A nanobody against the MazG putative catalytic core domain

A cysteine in a glutamate-rich helix marks the site examined here, on the NTP pyrophosphohydrolase MazG putative catalytic core domain-containing protein. All structures and binding outcomes were estimated by computation, and none was measured.

Target sequence: MKDLIKKIHEQNVKAGWWTDLQTGESLQSTATEPAKRNVPEMLCLVHSEISEAMEGYRKNLMDDKLPHRPMLEVELADAVIRICDMAGGLGLDLEGAIHEKLAFNASRADHKIENRVLENGKKF

Starting nanobody: QVQLQESGGGLVQPGGSLRLSCAASGSILSFKLMGWYRQAPGKQRELVAAILRLGIAMYADSVKGRFTISRDNAKNTVYLQMNSLKPEDTAVYYCTAIDRYTMLKYWGQGTQVTVSS

Predicted structure:
């Protein structure tokens, strides 16, 4: 996953998405400064891809640009691309966070399955 | 090239209401996101509200419950209804739009909102 995150982010940097078009300055985070893009806006754009995925699923649509793929699949991929690009530009350890969360969830899931069986069907 | 024209700013007393409008020169269905930023003197520009192409609205915490973003697709116009206005809402308000295909970001010229006794 780190290689994919790096590939995605480097492609977006090369395309100019992390450069101030007026000054030529980099918008990425550094060791001493935070990234200079609007983080709330970037998060809204991730939400936009999820809402478009919902539309594609509800209407059983194929993607306009990749017509051999369901729109649901492509919009989810777009959301992942935006998340990976953001992790690269903000200096976030997304892969490390995913691994740690998966380990935490595995411990909870084992405990939850046992407890759900013992608590009977009231919760199922 | 997309042009955004804001209107509806002005002077209002605390507790009052204003409705800002942003008319686009083309179909607003071509935008992935439209929104409103504001900038008070000596402060950084901040995102106030956004509306996604499919209608989901999002708000900064400072305005949630008081401001409502909406749109009229037939008129290619986005609105910001501002209720219960406070002196700290005083700023220049800018309409913005992000093209769904090119991802280019467009800005209006800004409209002044002043909330004062």
């Amino acid at each position: 996953m780190k290689d994919l995150i790096k590939k995605i982010h480097e492609q977006n940097v090369k395309a100019g998405w992390w450069t101030d078009l007026q000054t030529g300055e980099s918008l990425q985070s550094t060791a001493t400064e935070p990234a200079k893009r609007n983080v709330p806006e970037m998060l809204c754009l991730v939400h936009s891809e999820i809402s478009e995925a919902m539309e594609g699923y509800r209407k059983n649509l194929m993607d306009d640009k990749l017509p051999h793929r369901p729109m649901l699949e492509v919009e989810l991929a777009d959301a992942v691309i935006r998340i990976c690009d953001m992790a690269g530009g903000l200096g976030l350890d997304l892969e490390g966070a995913i691994h740690e969360k998966l380990a935490f969830n595995a411990s909870r899931a084992d405990h939850k399955i046992e407890n759900r069986v013992l608590e009977n069907g009231k919760k199922f | 090239q997309v042009q955004l024209q804001e209107s509806g700013g002005g002077l209002v007393q605390p507790g009052g209401s204003l409705r800002l409008s942003c008319a686009a020169s083309g179909s607003i269905l071509s935008f992935k996101l439209m929104g409103w930023y504001r900038q008070a003197p000596g402060k950084q520009r901040e995102l106030v509200a956004a509306i996604l192409r499919l209608g989901i609205a999002m708000y900064a915490d400072s305005v949630k419950g008081r401001f409502t973003i909406s749109r009229d697709n037939a008129k290619n116009t986005v609105y910001l209804q501002m209720n219960s206005l406070k002196p700290e809402d005083t700023a220049v308000y800018y309409c913005t739009a992000i093209d769904r295909y090119t991802m280019l970001k467009y800005w209006g010229q800004g409209t002044q909102v002043t909330v004062s006794s």

Numbering is sequential along each chain and follows no antibody scheme. Target residues are labeled as such; all others belong to the binder.

(1) Y101D replaced a CDR3 tyrosine that grazed target K65. It likely left complex formation unaffected, and the starting design remained the running best. The aspartate formed a salt bridge with target K65, perhaps too exposed to solvent to add much.

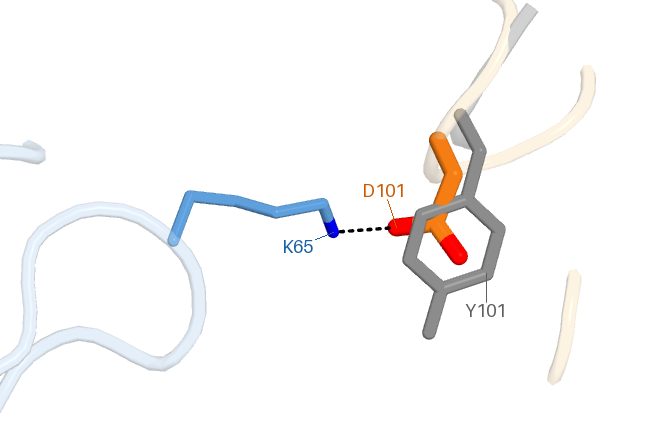
Y101D beside target K65, with the old side chain in gray, the new one in orange and the target in blue. Each close-up shows one of several predicted models, with close polar atoms joined by dashes; some don't hold up in repeat predictions, and the text doesn't count them.

(2) L52Y altered a CDR2 leucine resting against target H47 and S48. The model suggested a far less potent binder, and the mutation was dropped. No reliable pose emerged, possibly because the ring was too large to fit against the helix.

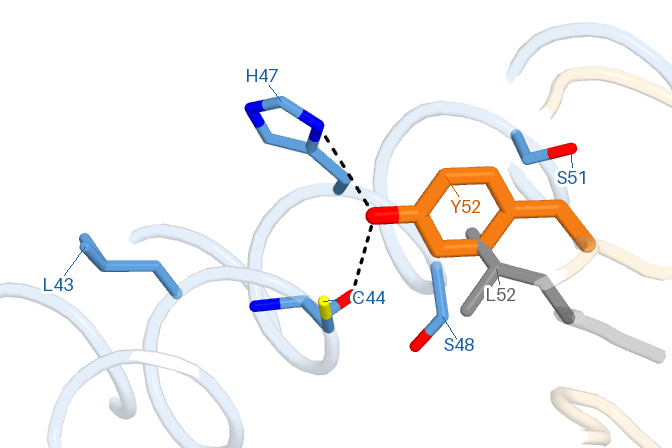
L52Y with target C44, H47, S48 and S51.

(3) A50W/I98H changed a CDR2 alanine at the edge of target C44 and a CDR3 isoleucine lying on target E41 and L45. Predicted engagement was comparable to the running best, which stood. W50 covered target P40, E41 and C44, while H98 kept the old packing and added a hydrogen bond to target E41. Losses elsewhere, including the salt bridge from K32 to target E52, may have offset these gains.

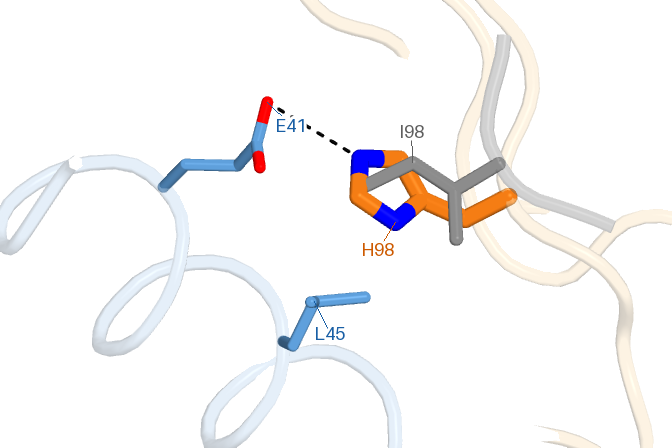
I98H with target E41 and L45.

(4) L33V/L54N exchanged two leucines, one in CDR1 on target L45 and one in CDR2 across target S51, E52 and E55. The resulting binder was expected to bind less tightly and was set aside. Its placement was uncertain. Both mutations reduced nonpolar surface, and either could have been responsible.

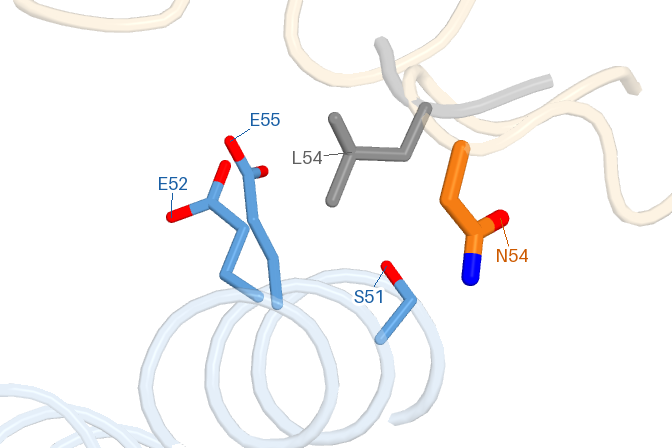
L54N with target S51, E52 and E55.

(5) I56D/M103G replaced a CDR2 isoleucine that brushed target S51 and a CDR3 methionine packed against target W17 and L45. The pair likely favored complex formation and became the running best. D56 lay against target H47 and hydrogen-bonded to target S51, whereas G103 only skimmed target W17. K32 lost its salt bridge to target E52. Better polar complementarity at 56 or less crowding at 103 could explain the gain.

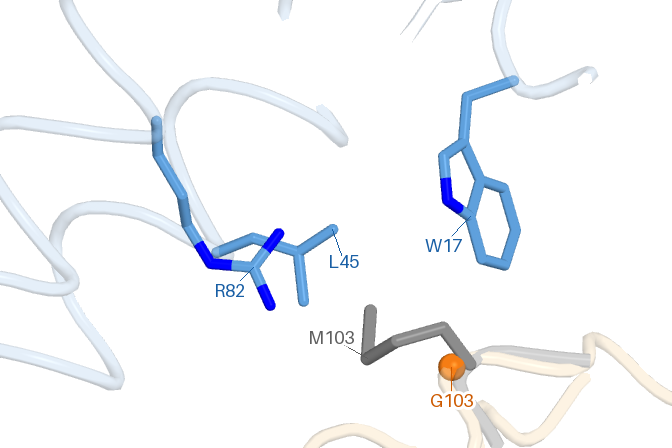
M103G with target W17, L45 and R82.

(6) K105I removed a CDR3 lysine that packed on target E41 and formed a salt bridge with it. This rendered the binder far less potent in the model, and the lysine was kept. The variant had no dependable pose. Isoleucine cannot pair with a carboxylate, so the salt bridge was probably an important anchor.

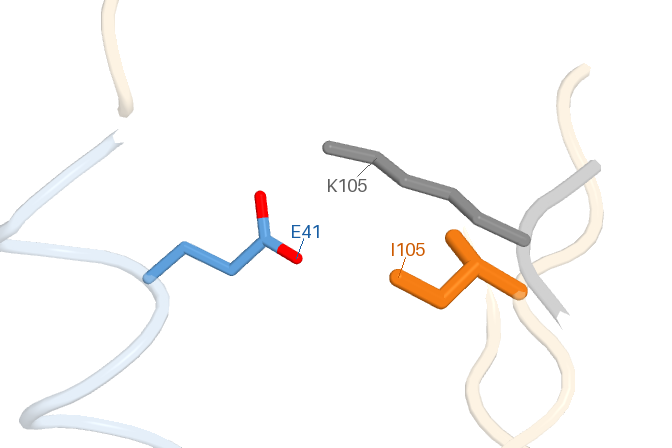
K105I beside target E41.

(7) Y101G stripped away a ring in light contact with target D64 and K65. Computed engagement stayed about level, and the running best was unchanged. Glycine made no persistent contact, suggesting that the tyrosine had contributed little.

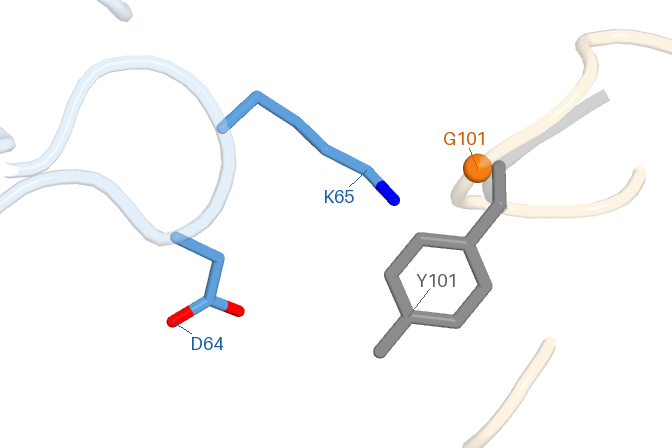
Y101G with target D64 and K65.

(8) K32H/R53Y replaced two basic residues. K32 in CDR1 lay on target L45 and S48 and paired with target E49, while R53 in CDR2 paired with target E52 and E55. The variant was predicted to bind far less tightly and was discarded. It could not be placed with confidence. Losing two charges opposite an acidic helix was a plausible cause, as was the bulk of the rings, but the mutations were not separated.

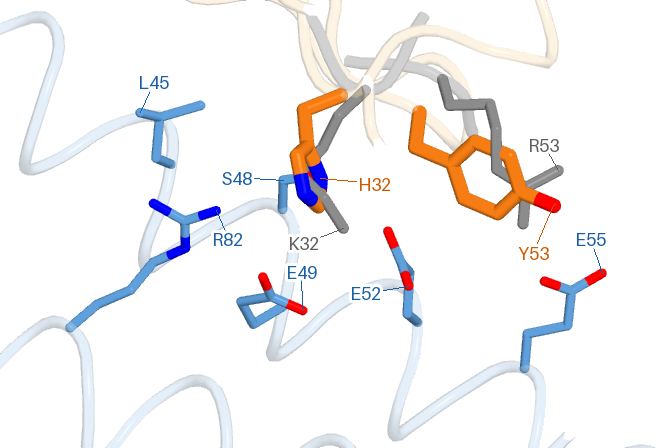
K32H/R53Y with target L45, S48, E49, E52, E55 and R82.

(9) T102N/G103L changed two CDR3 residues at the fringe of target W17. They likely disfavored complex formation and were not retained. N102 remained marginal, L103 packed against target W17, and Y101 settled onto target K65. The added contacts did not explain the decline, although leucine may have restricted a loop that benefited from glycine's flexibility.

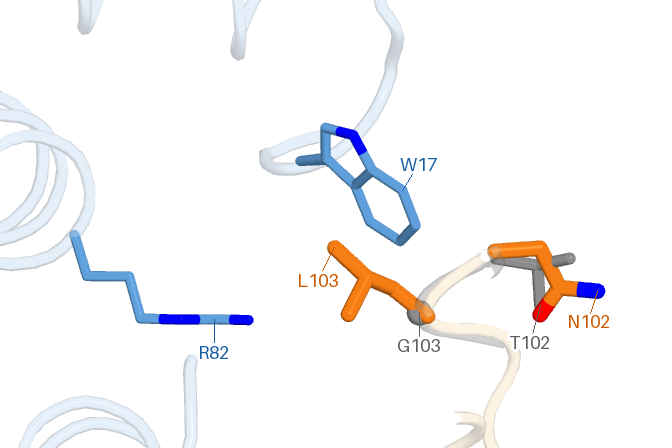
T102N/G103L with target W17 and R82.

(10) L52Y/D56N altered the leucine on target H47 and S48 and the aspartate contacting target H47 and S51. Modelled potency fell far below the running best, and both were dropped. No credible pose was found. Since L52Y alone had done similar harm, little could be inferred about D56N.

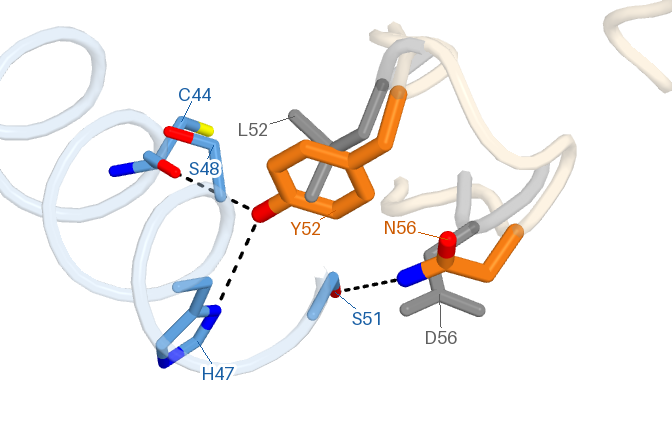
L52Y/D56N with target C44, H47, S48 and S51.

(11) R100N/K105Y removed a CDR3 arginine just within reach of target E52, along with the lysine paired with target E41. Predicted engagement was greatly reduced, and the running best stood. The binding mode was unresolved. As with K105I, losing the charge opposite target E41 may have sufficed, leaving the effect of R100N unknown.

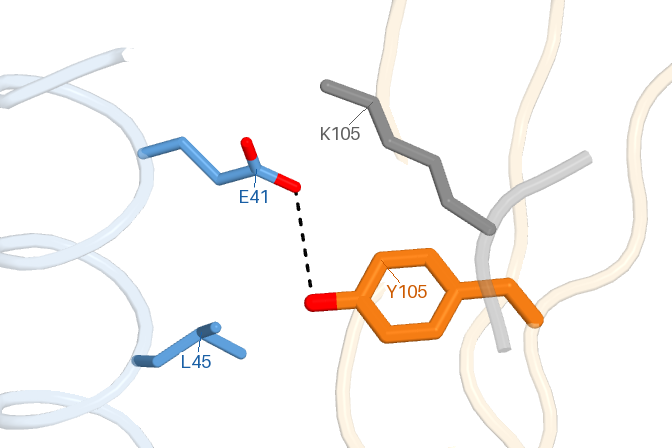
K105Y with target E41 and L45.

(12) M58I/Y101I replaced a CDR2 methionine on target C44 and H47 and the tyrosine bordering target D64 and K65. The binder was then expected to bind less tightly, so neither was kept. I58 touched the same residues, I101 grazed target K65, and framework L47 lost contact with target E41. Because position 101 had tolerated aspartate and glycine, a poorer fit of the branched side chain at 58 seemed the likelier cause.

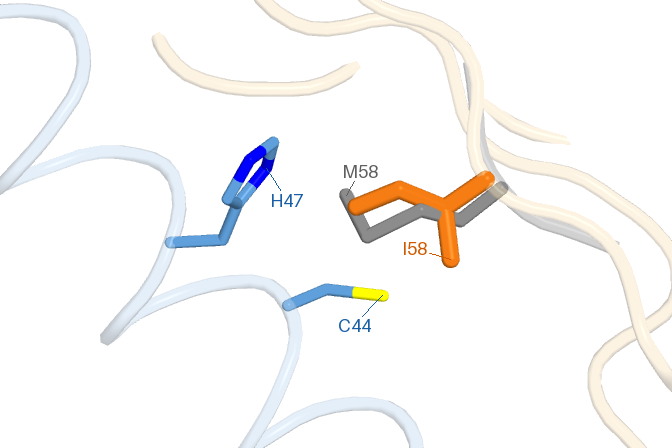
M58I with target C44 and H47.

(13) M58W changed only that methionine, which lay on target C44 and H47. It likely favored complex formation and was carried into the running best. The tryptophan covered target P40 and C44, giving up target H47, and L52 also gained contact with target C44. A broad indole probably buried this nonpolar proline and cysteine patch more effectively.

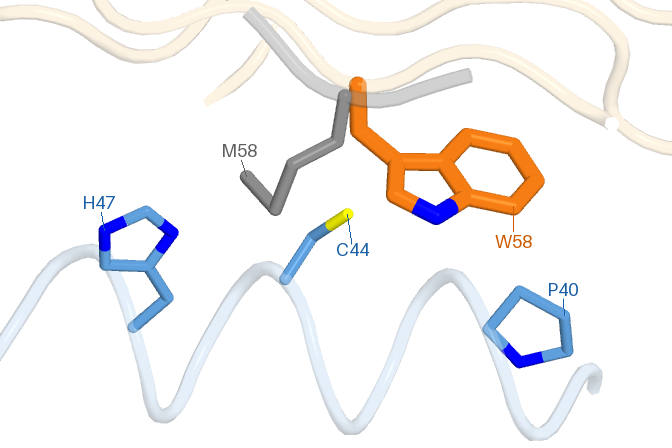
M58W with target P40, C44 and H47.

(14) K32L/L52I/Y101W changed three loops. K32 lay along target L45, S48 and E49, forming a salt bridge with the last but sitting near the like-charged target R82. L52 touched target C44, H47 and S48, and Y101 rested on target K65. The combination rendered the binder more potent in the model and became the running best. L32 packed on target L45, S48, E49 and E52, with a backbone hydrogen bond to target S48. I52 kept target H47 and S48, and W101 spanned target D64 and K65, while D56 lost its hydrogen bond to target S51. Relief of repulsion and broader packing may have outweighed the lost salt bridge, but no single mutation could be credited.

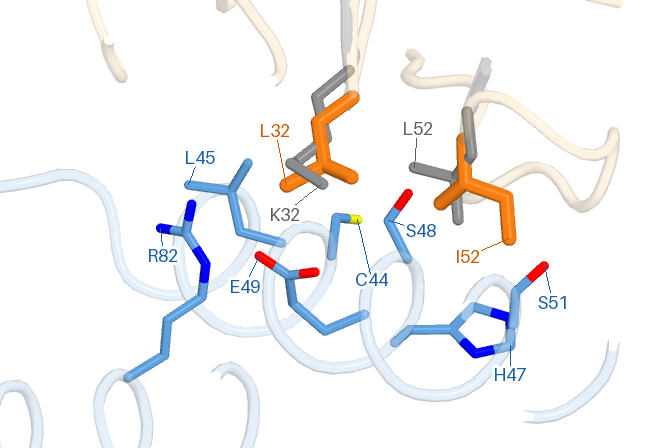
K32L/L52I with target L45, H47, S48, E49 and R82.

(15) I52E/R53L/T102V replaced the isoleucine on target H47 and S48, the arginine paired with target E52, and the threonine near target W17. Computed engagement was much reduced, and the variant was rejected. It yielded no trustworthy pose. Adding a negative charge and removing a positive one beside an acidic helix was probably unfavorable, though the individual effects were unknown.

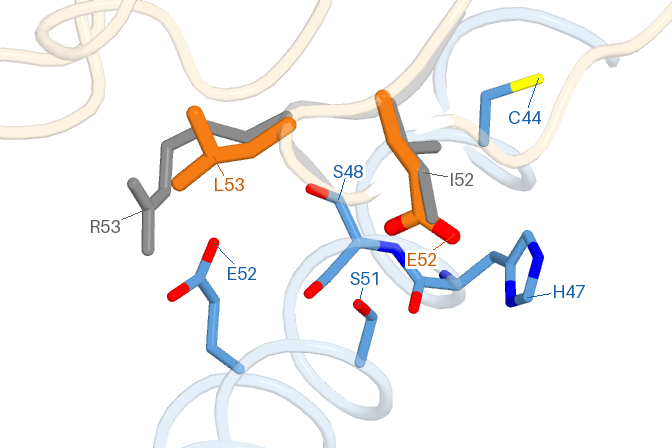
I52E/R53L laid onto the earlier design's pose, with target H47, S48, S51 and E52.

(16) L33F/I52A enlarged the leucine on target C44 and L45 and shortened the isoleucine on target H47 and S48. The variant was predicted to bind far less tightly and was not adopted. Its position on the target was uncertain. Crowding at 33, a cavity at 52, or both could have been responsible.

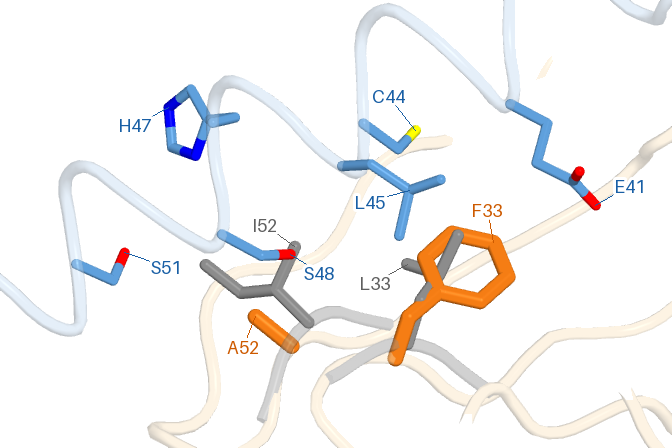
L33F/I52A with target C44, L45, H47 and S48.

The best design overall was variant 14, carrying K32L/L52I/I56D/M58W/Y101W/M103G. It was predicted to bind far better than the start, with moderate confidence in the modelled interface.

Final nanobody: QVQLQESGGGLVQPGGSLRLSCAASGSILSFLLMGWYRQAPGKQRELVAAIIRLGDAWYADSVKGRFTISRDNAKNTVYLQMNSLKPEDTAVYYCTAIDRWTGLKYWGQGTQVTVSS

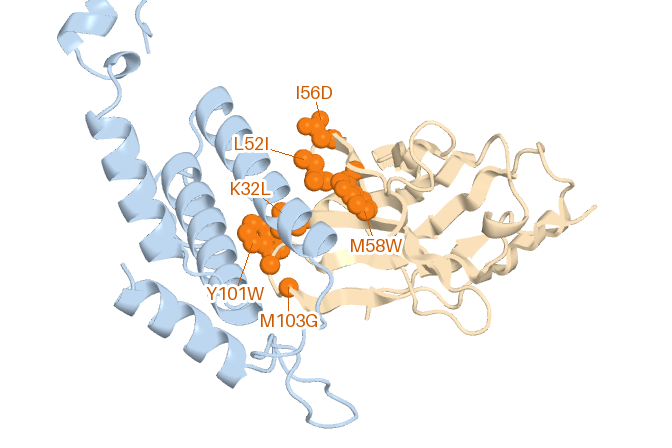
The final complex, with the target in pale blue, the binder in pale orange and side chains differing from the start as orange spheres.

The predictions favored a nonpolar center flanked by basic residues. Medium aliphatic side chains at binder positions 32, 33, 52, 54 and 98 lined the helix from target E41 to E55, and tryptophan at 58 covered target P40 and C44. Framework Y37 and L47 added contacts around target E41. Lysine at 105, paired with target E41, was the best-supported charge, while arginines at 53 and 100 paired with target E52. Aspartate at 56, hydrogen-bonded to target H47 in the final model, and glycine at 103 were favored as a pair, and position 101 was permissive. The clearest changes to avoid were tyrosine at 52 and loss of the lysine at 105. Combined mutations also argued, less directly, against resizing 33, shrinking or charging 52, removing the arginine at 53, making 54 polar, placing isoleucine at 58 or restoring bulk at 103.